Fitting a nanobody to a MIP18 family-like protein

The target, a MIP18 family-like domain-containing protein from the TACK group, poses a mixed chemical problem. Its site combines helices rich in lysine and glutamate with small hydrophobic patches and a proline-bearing loop. A binder has to cover the nonpolar carbon while leaving charges and backbone groups with water or a partner. All structures and outcomes here are computed, and none has been measured.

Target sequence: MPNFRCVGVGVNREEIKRKVIEALKEVYDPEIPVDVYNLGLVYDINVDDEGNVKVVLGATAPGCPVAYMIVAQAEEAIRRKVPEAKNVQVELDLYRPWDPRRITKEGREKLKALYGYDIVEEMIKRMGLDSDNQQGA

Starting nanobody: DVQLQESGGGLVQAGGSLRLSCAASGSLLEFRALGWWRQAPGKEREFVARILGRGSTALADSVKGRFTISIDSAENTLALQMNRLKPEDTAVYYCFAPRSHIYWGQGTQVTVSS

Predicted starting complex, target first:
Amino acid sequence: MPNFRCVGVGVNREEIKRKVIEALKEVYDPEIPVDVYNLGLVYDINVDDEGNVKVVLGATAPGCPVAYMIVAQAEEAIRRKVPEAKNVQVELDLYRPWDPRRITKEGREKLKALYGYDIVEEMIKRMGLDSDNQQGA
Amino acid sequence: DVQLQESGGGLVQAGGSLRLSCAASGSLLEFRALGWWRQAPGKEREFVARILGRGSTALADSVKGRFTISIDSAENTLALQMNRLKPEDTAVYYCFAPRSHIYWGQGTQVTVSS
Repeated sequence: MPNFRCVGVGVNREEIKRKVIEALKEVYDPEIPVDVYNLGLVYDINVDDEGNVKVVLGATAPGCPVAYMIVAQAEEAIRRKVPEAKNVQVELDLYRPWDPRRITKEGREKLKALYGYDIVEEMIKRMGLDSDNQQGA
Repeated sequence: DVQLQESGGGLVQAGGSLRLSCAASGSLLEFRALGWWRQAPGKEREFVARILGRGSTALADSVKGRFTISIDSAENTLALQMNRLKPEDTAVYYCFAPRSHIYWGQGTQVTVSS
């Protein structure tokens, strides 16, 4: 059967990005038993016109050698779930400190289920990140 | 696509013991964390215990020293051993597993009579 060709843009970058997100939800932080996406550790996902994928990840504990295992796990998960991606590159950014305000609503619910209280709220308070008026409280 | 099923609930006298089990579709080794919550009639859900895939456990203060959480690898089940039960332990007990979603079992009733 002949393949119909419609002259359109090549790669569906939004579809690839969505599948990349689903793959990253299978990748767990080594210290916190929640996936890197819901922990707010996915700093950037870039998909170019050729289907090359670049992901920037943070870490909950900067300088931990185990953080590099997360990179390998993420690359493997993306290649497995997104076979149409061409090159897959996952980088680790240890210079931007992890911000618990980036934890998704789903991640917050998972952490509450695991620890029995709103641990994310406690982390935000402890780090002085809530409402910018923390010093006045 | 993950199913959790509790068993082992029932009626027990105060001071008694029960062992709850939670079976999962698929291997429990694929779960990074597993645990139990409970809900007494008319009350909010309450954390009971959780276990991480590497064996680290945490229990609510109200059950420490009385309850033990473990994974039975041979049976592929999560267990909650409940000793020295009190009437205030009466609740529906739910196992849970966070993966792509938080998967919850249907619950098993534990009733502790005085």

Numbering runs sequentially along each chain, not by an antibody scheme. Each design is built from the incumbent, the best design so far, and compared with it. Edits always refer to the binder.

Q: In the binder's CDR3, Phe96 rests against target Ala113 and Leu114, and Pro98 against target Lys110 and Leu114. Quick sanity check on F96Y/P98R: gain, loss, or wash?

A: A predicted loss, with no reliable bound structure. Both edits bring polar groups to a hydrophobic patch, and arginine may be repelled by target Lys110, but their effects cannot be separated.

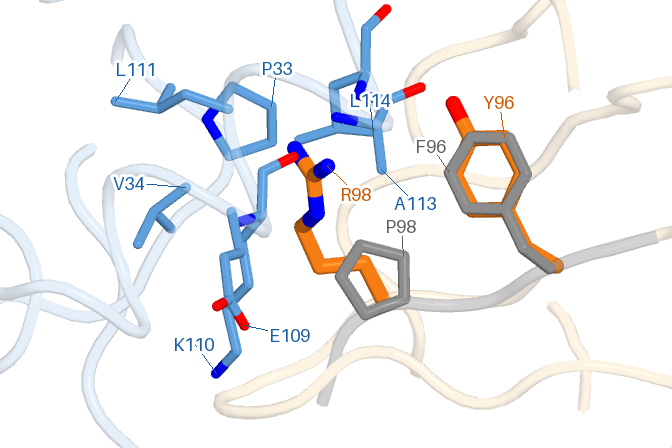
F96Y/P98R is laid onto the earlier pose near target Lys110, Ala113 and Leu114, with old side chains gray, new ones orange and target residues blue. In every panel, a dashed line is a polar contact in that particular model; the text follows the consensus of the predictions, so the two can differ.

Q: Binder Arg32, in CDR1, lies against target Tyr28. Does binding get worse or better with R32P?

A: Worse, the model predicts, and it cannot place the binder with confidence. Proline lacks arginine's reach and charge, either of which may matter beside the tyrosine ring, and it also constrains the backbone.

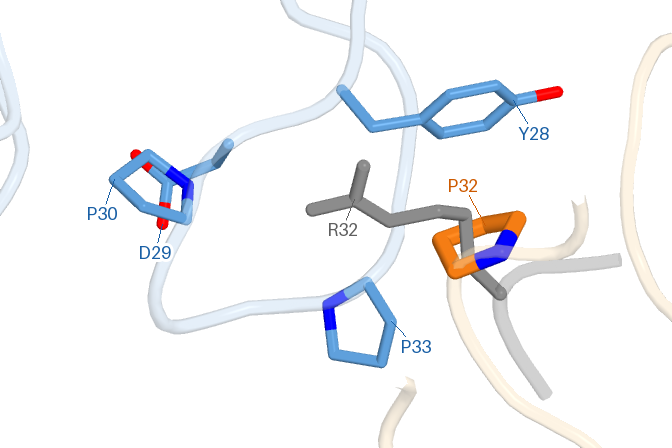
R32P is shown with target Tyr28, Asp29, Pro30 and Pro33.

Q: Binder Pro98 touches target Lys110 and Leu114. What is the expected binding outcome of P98I?

A: Probably much improved binding, and this design becomes the incumbent. Ile98 keeps the same partners. Binder Trp37 now reaches target Lys112, while binder Arg99 and Ser100 gain backbone hydrogen bonds to target Tyr28 and Lys110, respectively. Isoleucine plausibly fits well between the leucine and the lysine's carbon chain, and removing proline may let CDR3 settle closer.

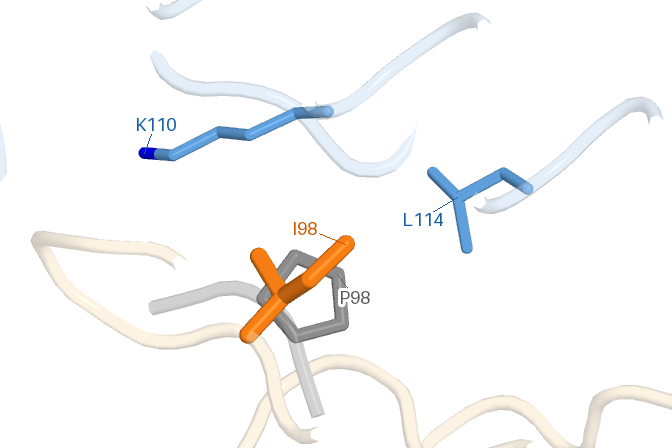
P98I is shown with target Lys110 and Leu114.

Q: Binder Arg54, in CDR2, has no lasting contact with the target. Is R54T likely to make the binder stickier?

A: No, predicted binding is about unchanged, so the edit is not kept. Threonine finds no steady partner either, which probably explains why size and charge matter little here.

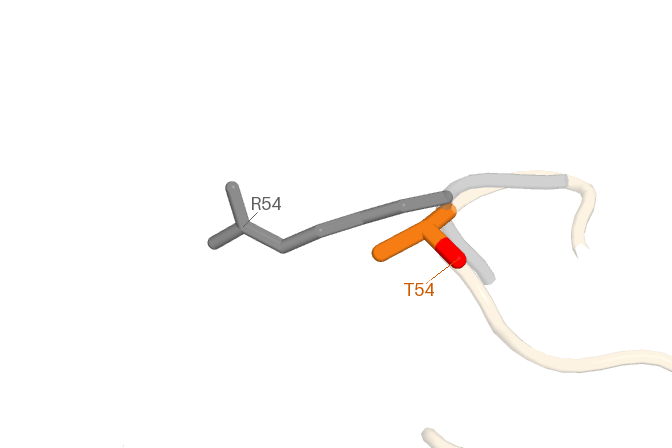
R54T is shown with no target residue close enough to draw.

Q: Binder Arg50, in CDR2, touches target Leu114, and binder Phe96 touches both Ala113 and Leu114 of the target. Is R50V/F96W a gain, a loss, or a wash?

A: A large predicted loss, leaving no dependable pose. Valine may be too short to reach target Leu114, or tryptophan too bulky against the helix. Either edit could be responsible.

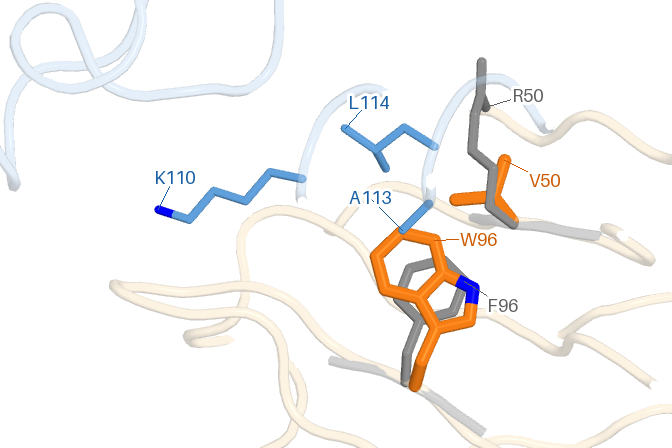
R50V/F96W is laid onto the earlier pose near target Lys110, Ala113 and Leu114.

Q: Binder Ser100, in CDR3, makes a backbone hydrogen bond to target Lys110. Can you tell me whether binding gets worse or better with S100L?

A: Better, by the prediction, and S100L joins P98I in the incumbent. Leu100 keeps that bond and also leans on target Lys25, probably gaining by covering its carbon chain. Binder Arg32 now bonds to the backbone of target Lys25, though it also sits near the like charge of target Lys110, and binder Leu52 reaches target Glu31. In exchange, binder Arg99 gives up its backbone bonds, and binder His101 no longer nestles against target Glu106.

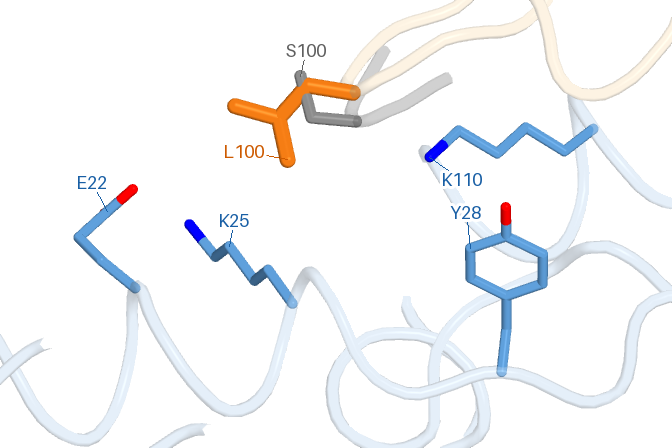
S100L is shown with target Glu22, Lys25, Tyr28 and Lys110.

Q: Binder Leu52, in CDR2, sits against target Glu31 and Pro33, and binder Ile98 against target Lys110 and Leu114. What is the expected outcome of L52E/I98M?

A: Probably greatly diminished binding, and the computed placement becomes uncertain. Glutamate would put a negative charge beside target Glu31, while methionine trades a compact branch for a flexible chain. The pair does not reveal which costs more.

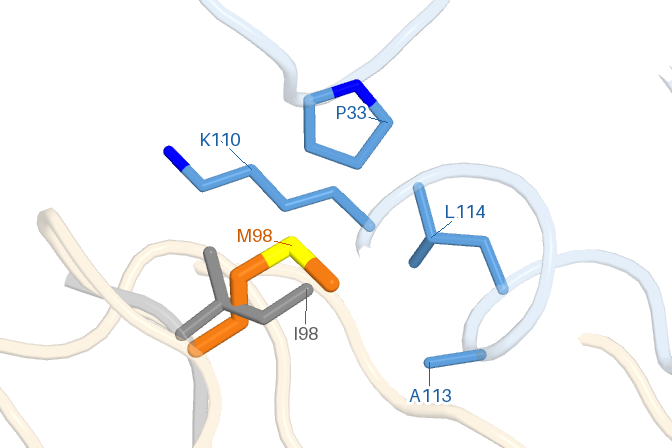
I98M is shown with target Pro33, Lys110, Ala113 and Leu114.

Q: Binder Ile102, in CDR3, lies along target Glu109 and Lys110. Is I102F likely to make the binder stickier?

A: No, it is predicted to be far less sticky, with no convincing bound arrangement. Both residues are hydrophobic, so shape is the likely issue: a broad, rigid ring may not fit against these helical side chains.

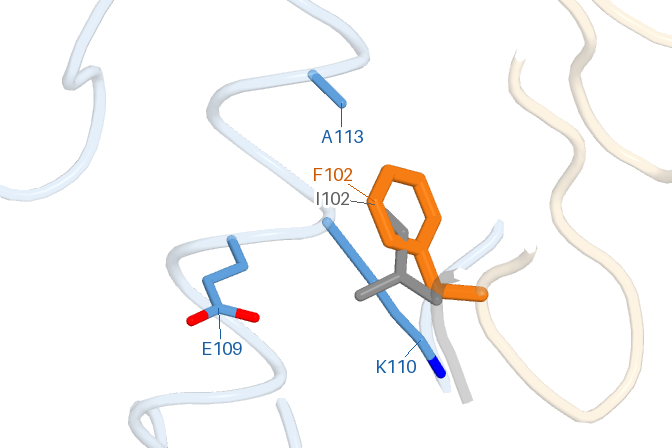
I102F is shown with target Glu109, Lys110 and Ala113.

Q: Binder Leu52 contacts target Glu31 and Pro33. Quick check on L52W: gain, loss, or wash?

A: A predicted loss. Trp52 keeps target Pro33 and trades Glu31 for Leu114 and Tyr115. Binder Ala33 gains contact with target Pro33, and binder Arg99 regains its backbone bond to target Tyr28. However, binder Arg32 loses its bond to target Lys25 and moves away from Lys110, and binder Arg54 leaves target Pro30. The large ring seems to shift the binder at a cost that the new contacts do not repay.

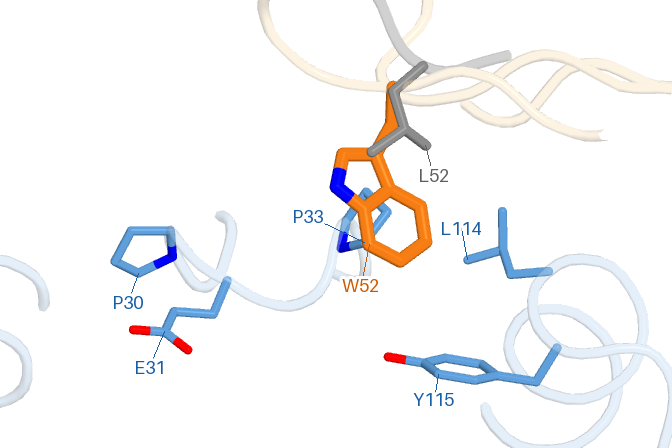
L52W is shown with target Pro30, Glu31, Pro33, Leu114 and Tyr115.

Q: In the incumbent, binder Arg54 touches target Pro30, and binder Arg99, in CDR3, only grazes target Lys110. Does binding get worse or better with R54T/R99Y?

A: Better, the model suggests, and both edits enter the incumbent. Thr54 still touches target Pro30 and Tyr99 only brushes target Lys110, so the contacts do not explain the gain. Shedding positive charge near a lysine-rich surface may help. R54T alone was neutral earlier, but position 54 was then out of contact, so R99Y cannot take sole credit.

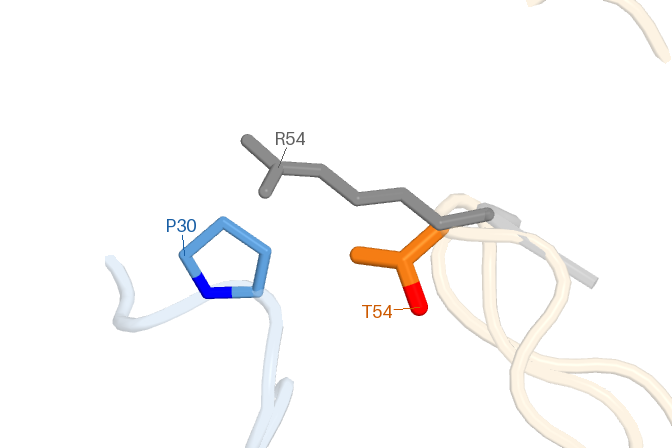
R54T is shown with target Pro30.

Q: Binder Ile98 sits against target Lys110 and Leu114. What is the expected binding outcome of I98F?

A: Probably much weaker binding, and the model finds no trustworthy pose. Given isoleucine's advantage over proline, this position seems to need a particular shape as well as hydrophobicity, and the ring may overfill the space.

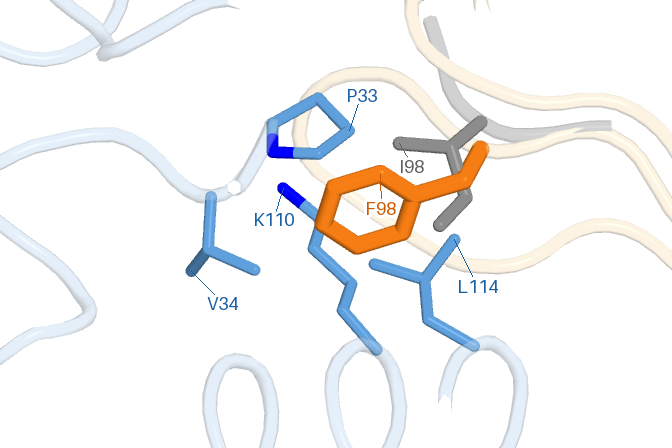
I98F is laid onto the earlier pose near target Pro33, Val34, Lys110 and Leu114.

Q: Binder Arg32 bonds to the backbone of target Lys25, rests on target Tyr28 and lies near the positive charge of target Lys110. Is R32L likely to make the binder stickier?

A: No, predicted binding falls sharply and the pose becomes unreliable. Leucine removes the possible repulsion, but its side chain cannot donate a hydrogen bond. Together with R32P, this suggests that arginine's reach and polar tip are worth more than the nearby like charge costs.

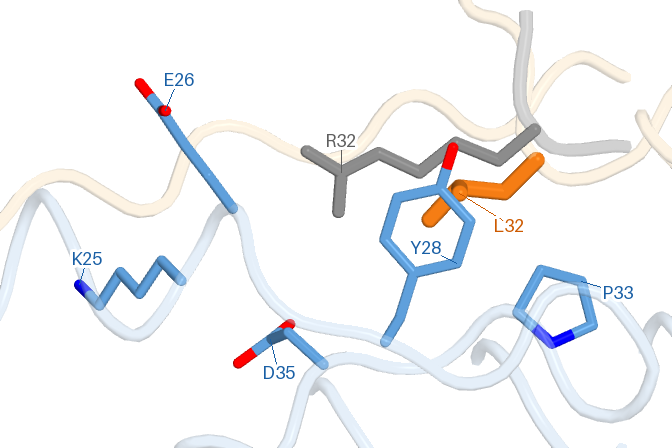
R32L is laid onto the earlier pose near target Lys25, Glu26 and Tyr28.

Q: Binder Ile98 and Ile102 both touch target Lys110, the former also meeting target Leu114 and the latter target Glu109. Is I98L/I102R a gain, a loss, or a wash?

A: A large predicted loss, without a settled bound structure. Arginine could in principle pair with target Glu109, but it would also neighbor target Lys110. Leucine moves the branch point and may spoil the fit at 98. Neither edit is tested alone.

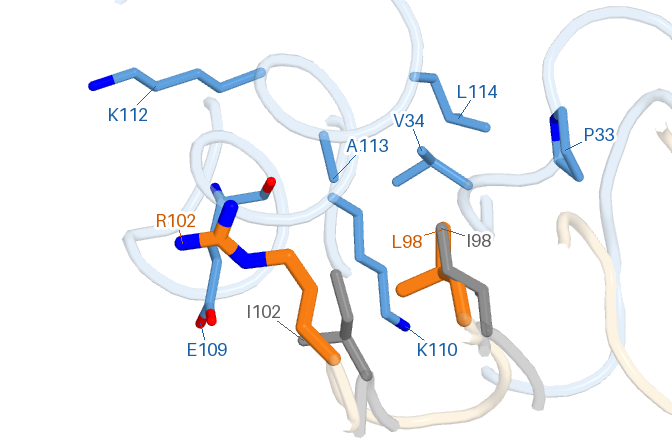
I98L/I102R is laid onto the earlier pose near target Glu109, Lys110, Ala113 and Leu114.

Q: Binder Leu100 leans on target Lys25 and makes a backbone bond to target Lys110, while its CDR3 neighbor His101 now hydrogen-bonds to target Glu106. Does binding get worse or better with L100G/H101S?

A: Much worse, according to the model. Gly100 keeps the backbone bond but loses target Lys25, and Ser101 only skims target Glu106 and Lys110. Binder Phe96 picks up target Leu114, and binder Arg32 moves away from target Lys110. Lost packing, the lost histidine bond and a floppier loop could all contribute.

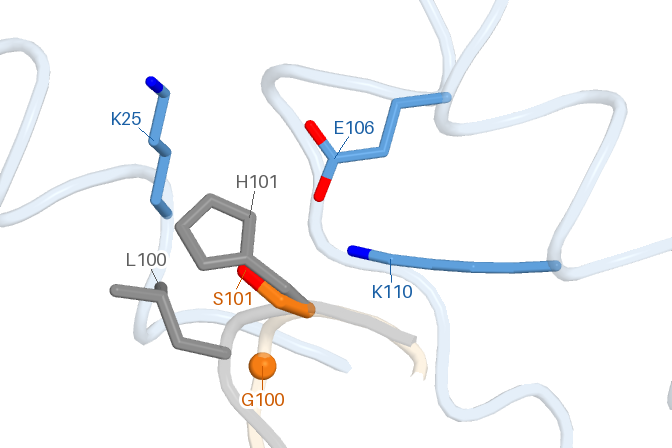
L100G/H101S is shown with target Lys25, Glu106 and Lys110.

Q: In the incumbent, binder Phe96 rests on target Ala113. What is the expected binding outcome of F96I?

A: Probably diminished binding. Ile96 hardly reaches the alanine. Binder Thr54 gains target Glu31, but binder Trp37, Leu100 and His101 lose their contacts with target Lys112, Lys25 and Glu106, respectively. The phenyl ring may act as a spacer that seats the surrounding interface. The designs with tyrosine or tryptophan here are consistent with that, though each carries a second edit.

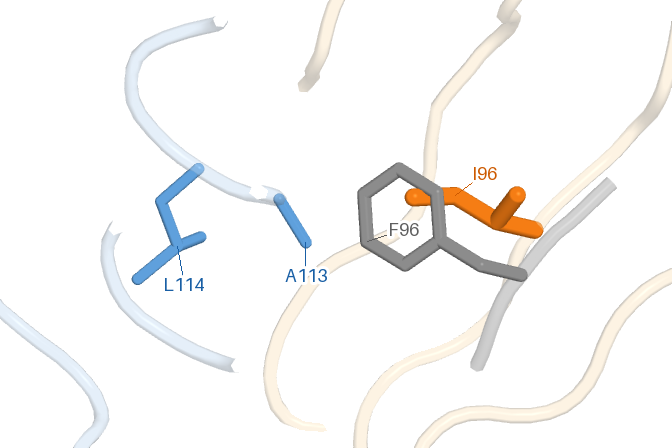
F96I is shown with target Ala113 and Leu114.

The best design overall is R54T/P98I/R99Y/S100L. It is predicted to bind far better than the starting nanobody, with a confidently modelled interface.

Final sequence: DVQLQESGGGLVQAGGSLRLSCAASGSLLEFRALGWWRQAPGKEREFVARILGTGSTALADSVKGRFTISIDSAENTLALQMNRLKPEDTAVYYCFAIYLHIYWGQGTQVTVSS

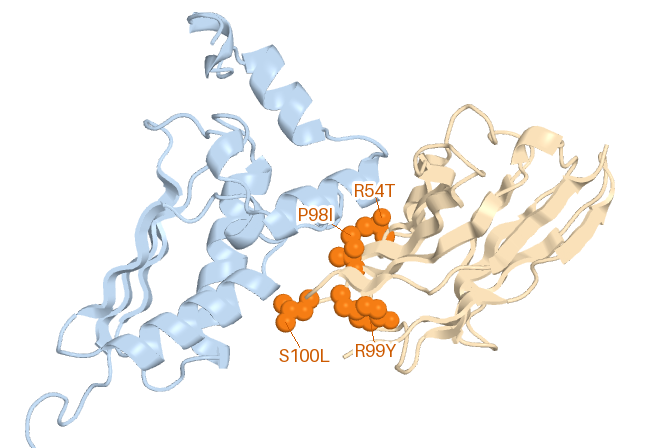
The final complex shows the target in pale blue, the binder in pale orange and the side chains that differ from the start as orange spheres.

The predictions favor a binder that fits closely against the target helix from Glu109 to Leu114. In CDR3 they favor a phenyl ring at 96 over target Ala113, and compact, branched isoleucines at 98 and 102 beside target Lys110. Leucine at 100 covers target Lys25, and histidine at 101 supplies a hydrogen bond to target Glu106. The binder's framework residues Trp37, Phe47 and Trp104 complete this face in the model, though no edit tests them.

Toward the target's loop, the predictions favor arginine at binder position 32 for target Lys25 and Tyr28, and a medium-sized hydrophobe at 52 for target Pro33. Binder Thr54 and Tyr99 are favored as a pair. The predictions argue against aromatic bulk at 52, 98 or 102, isoleucine at 96, and nonpolar replacements at 32. Adding charge at 52, 98 or 102, or trimming 100 and 101, also looks unfavorable, although that evidence comes only from paired edits.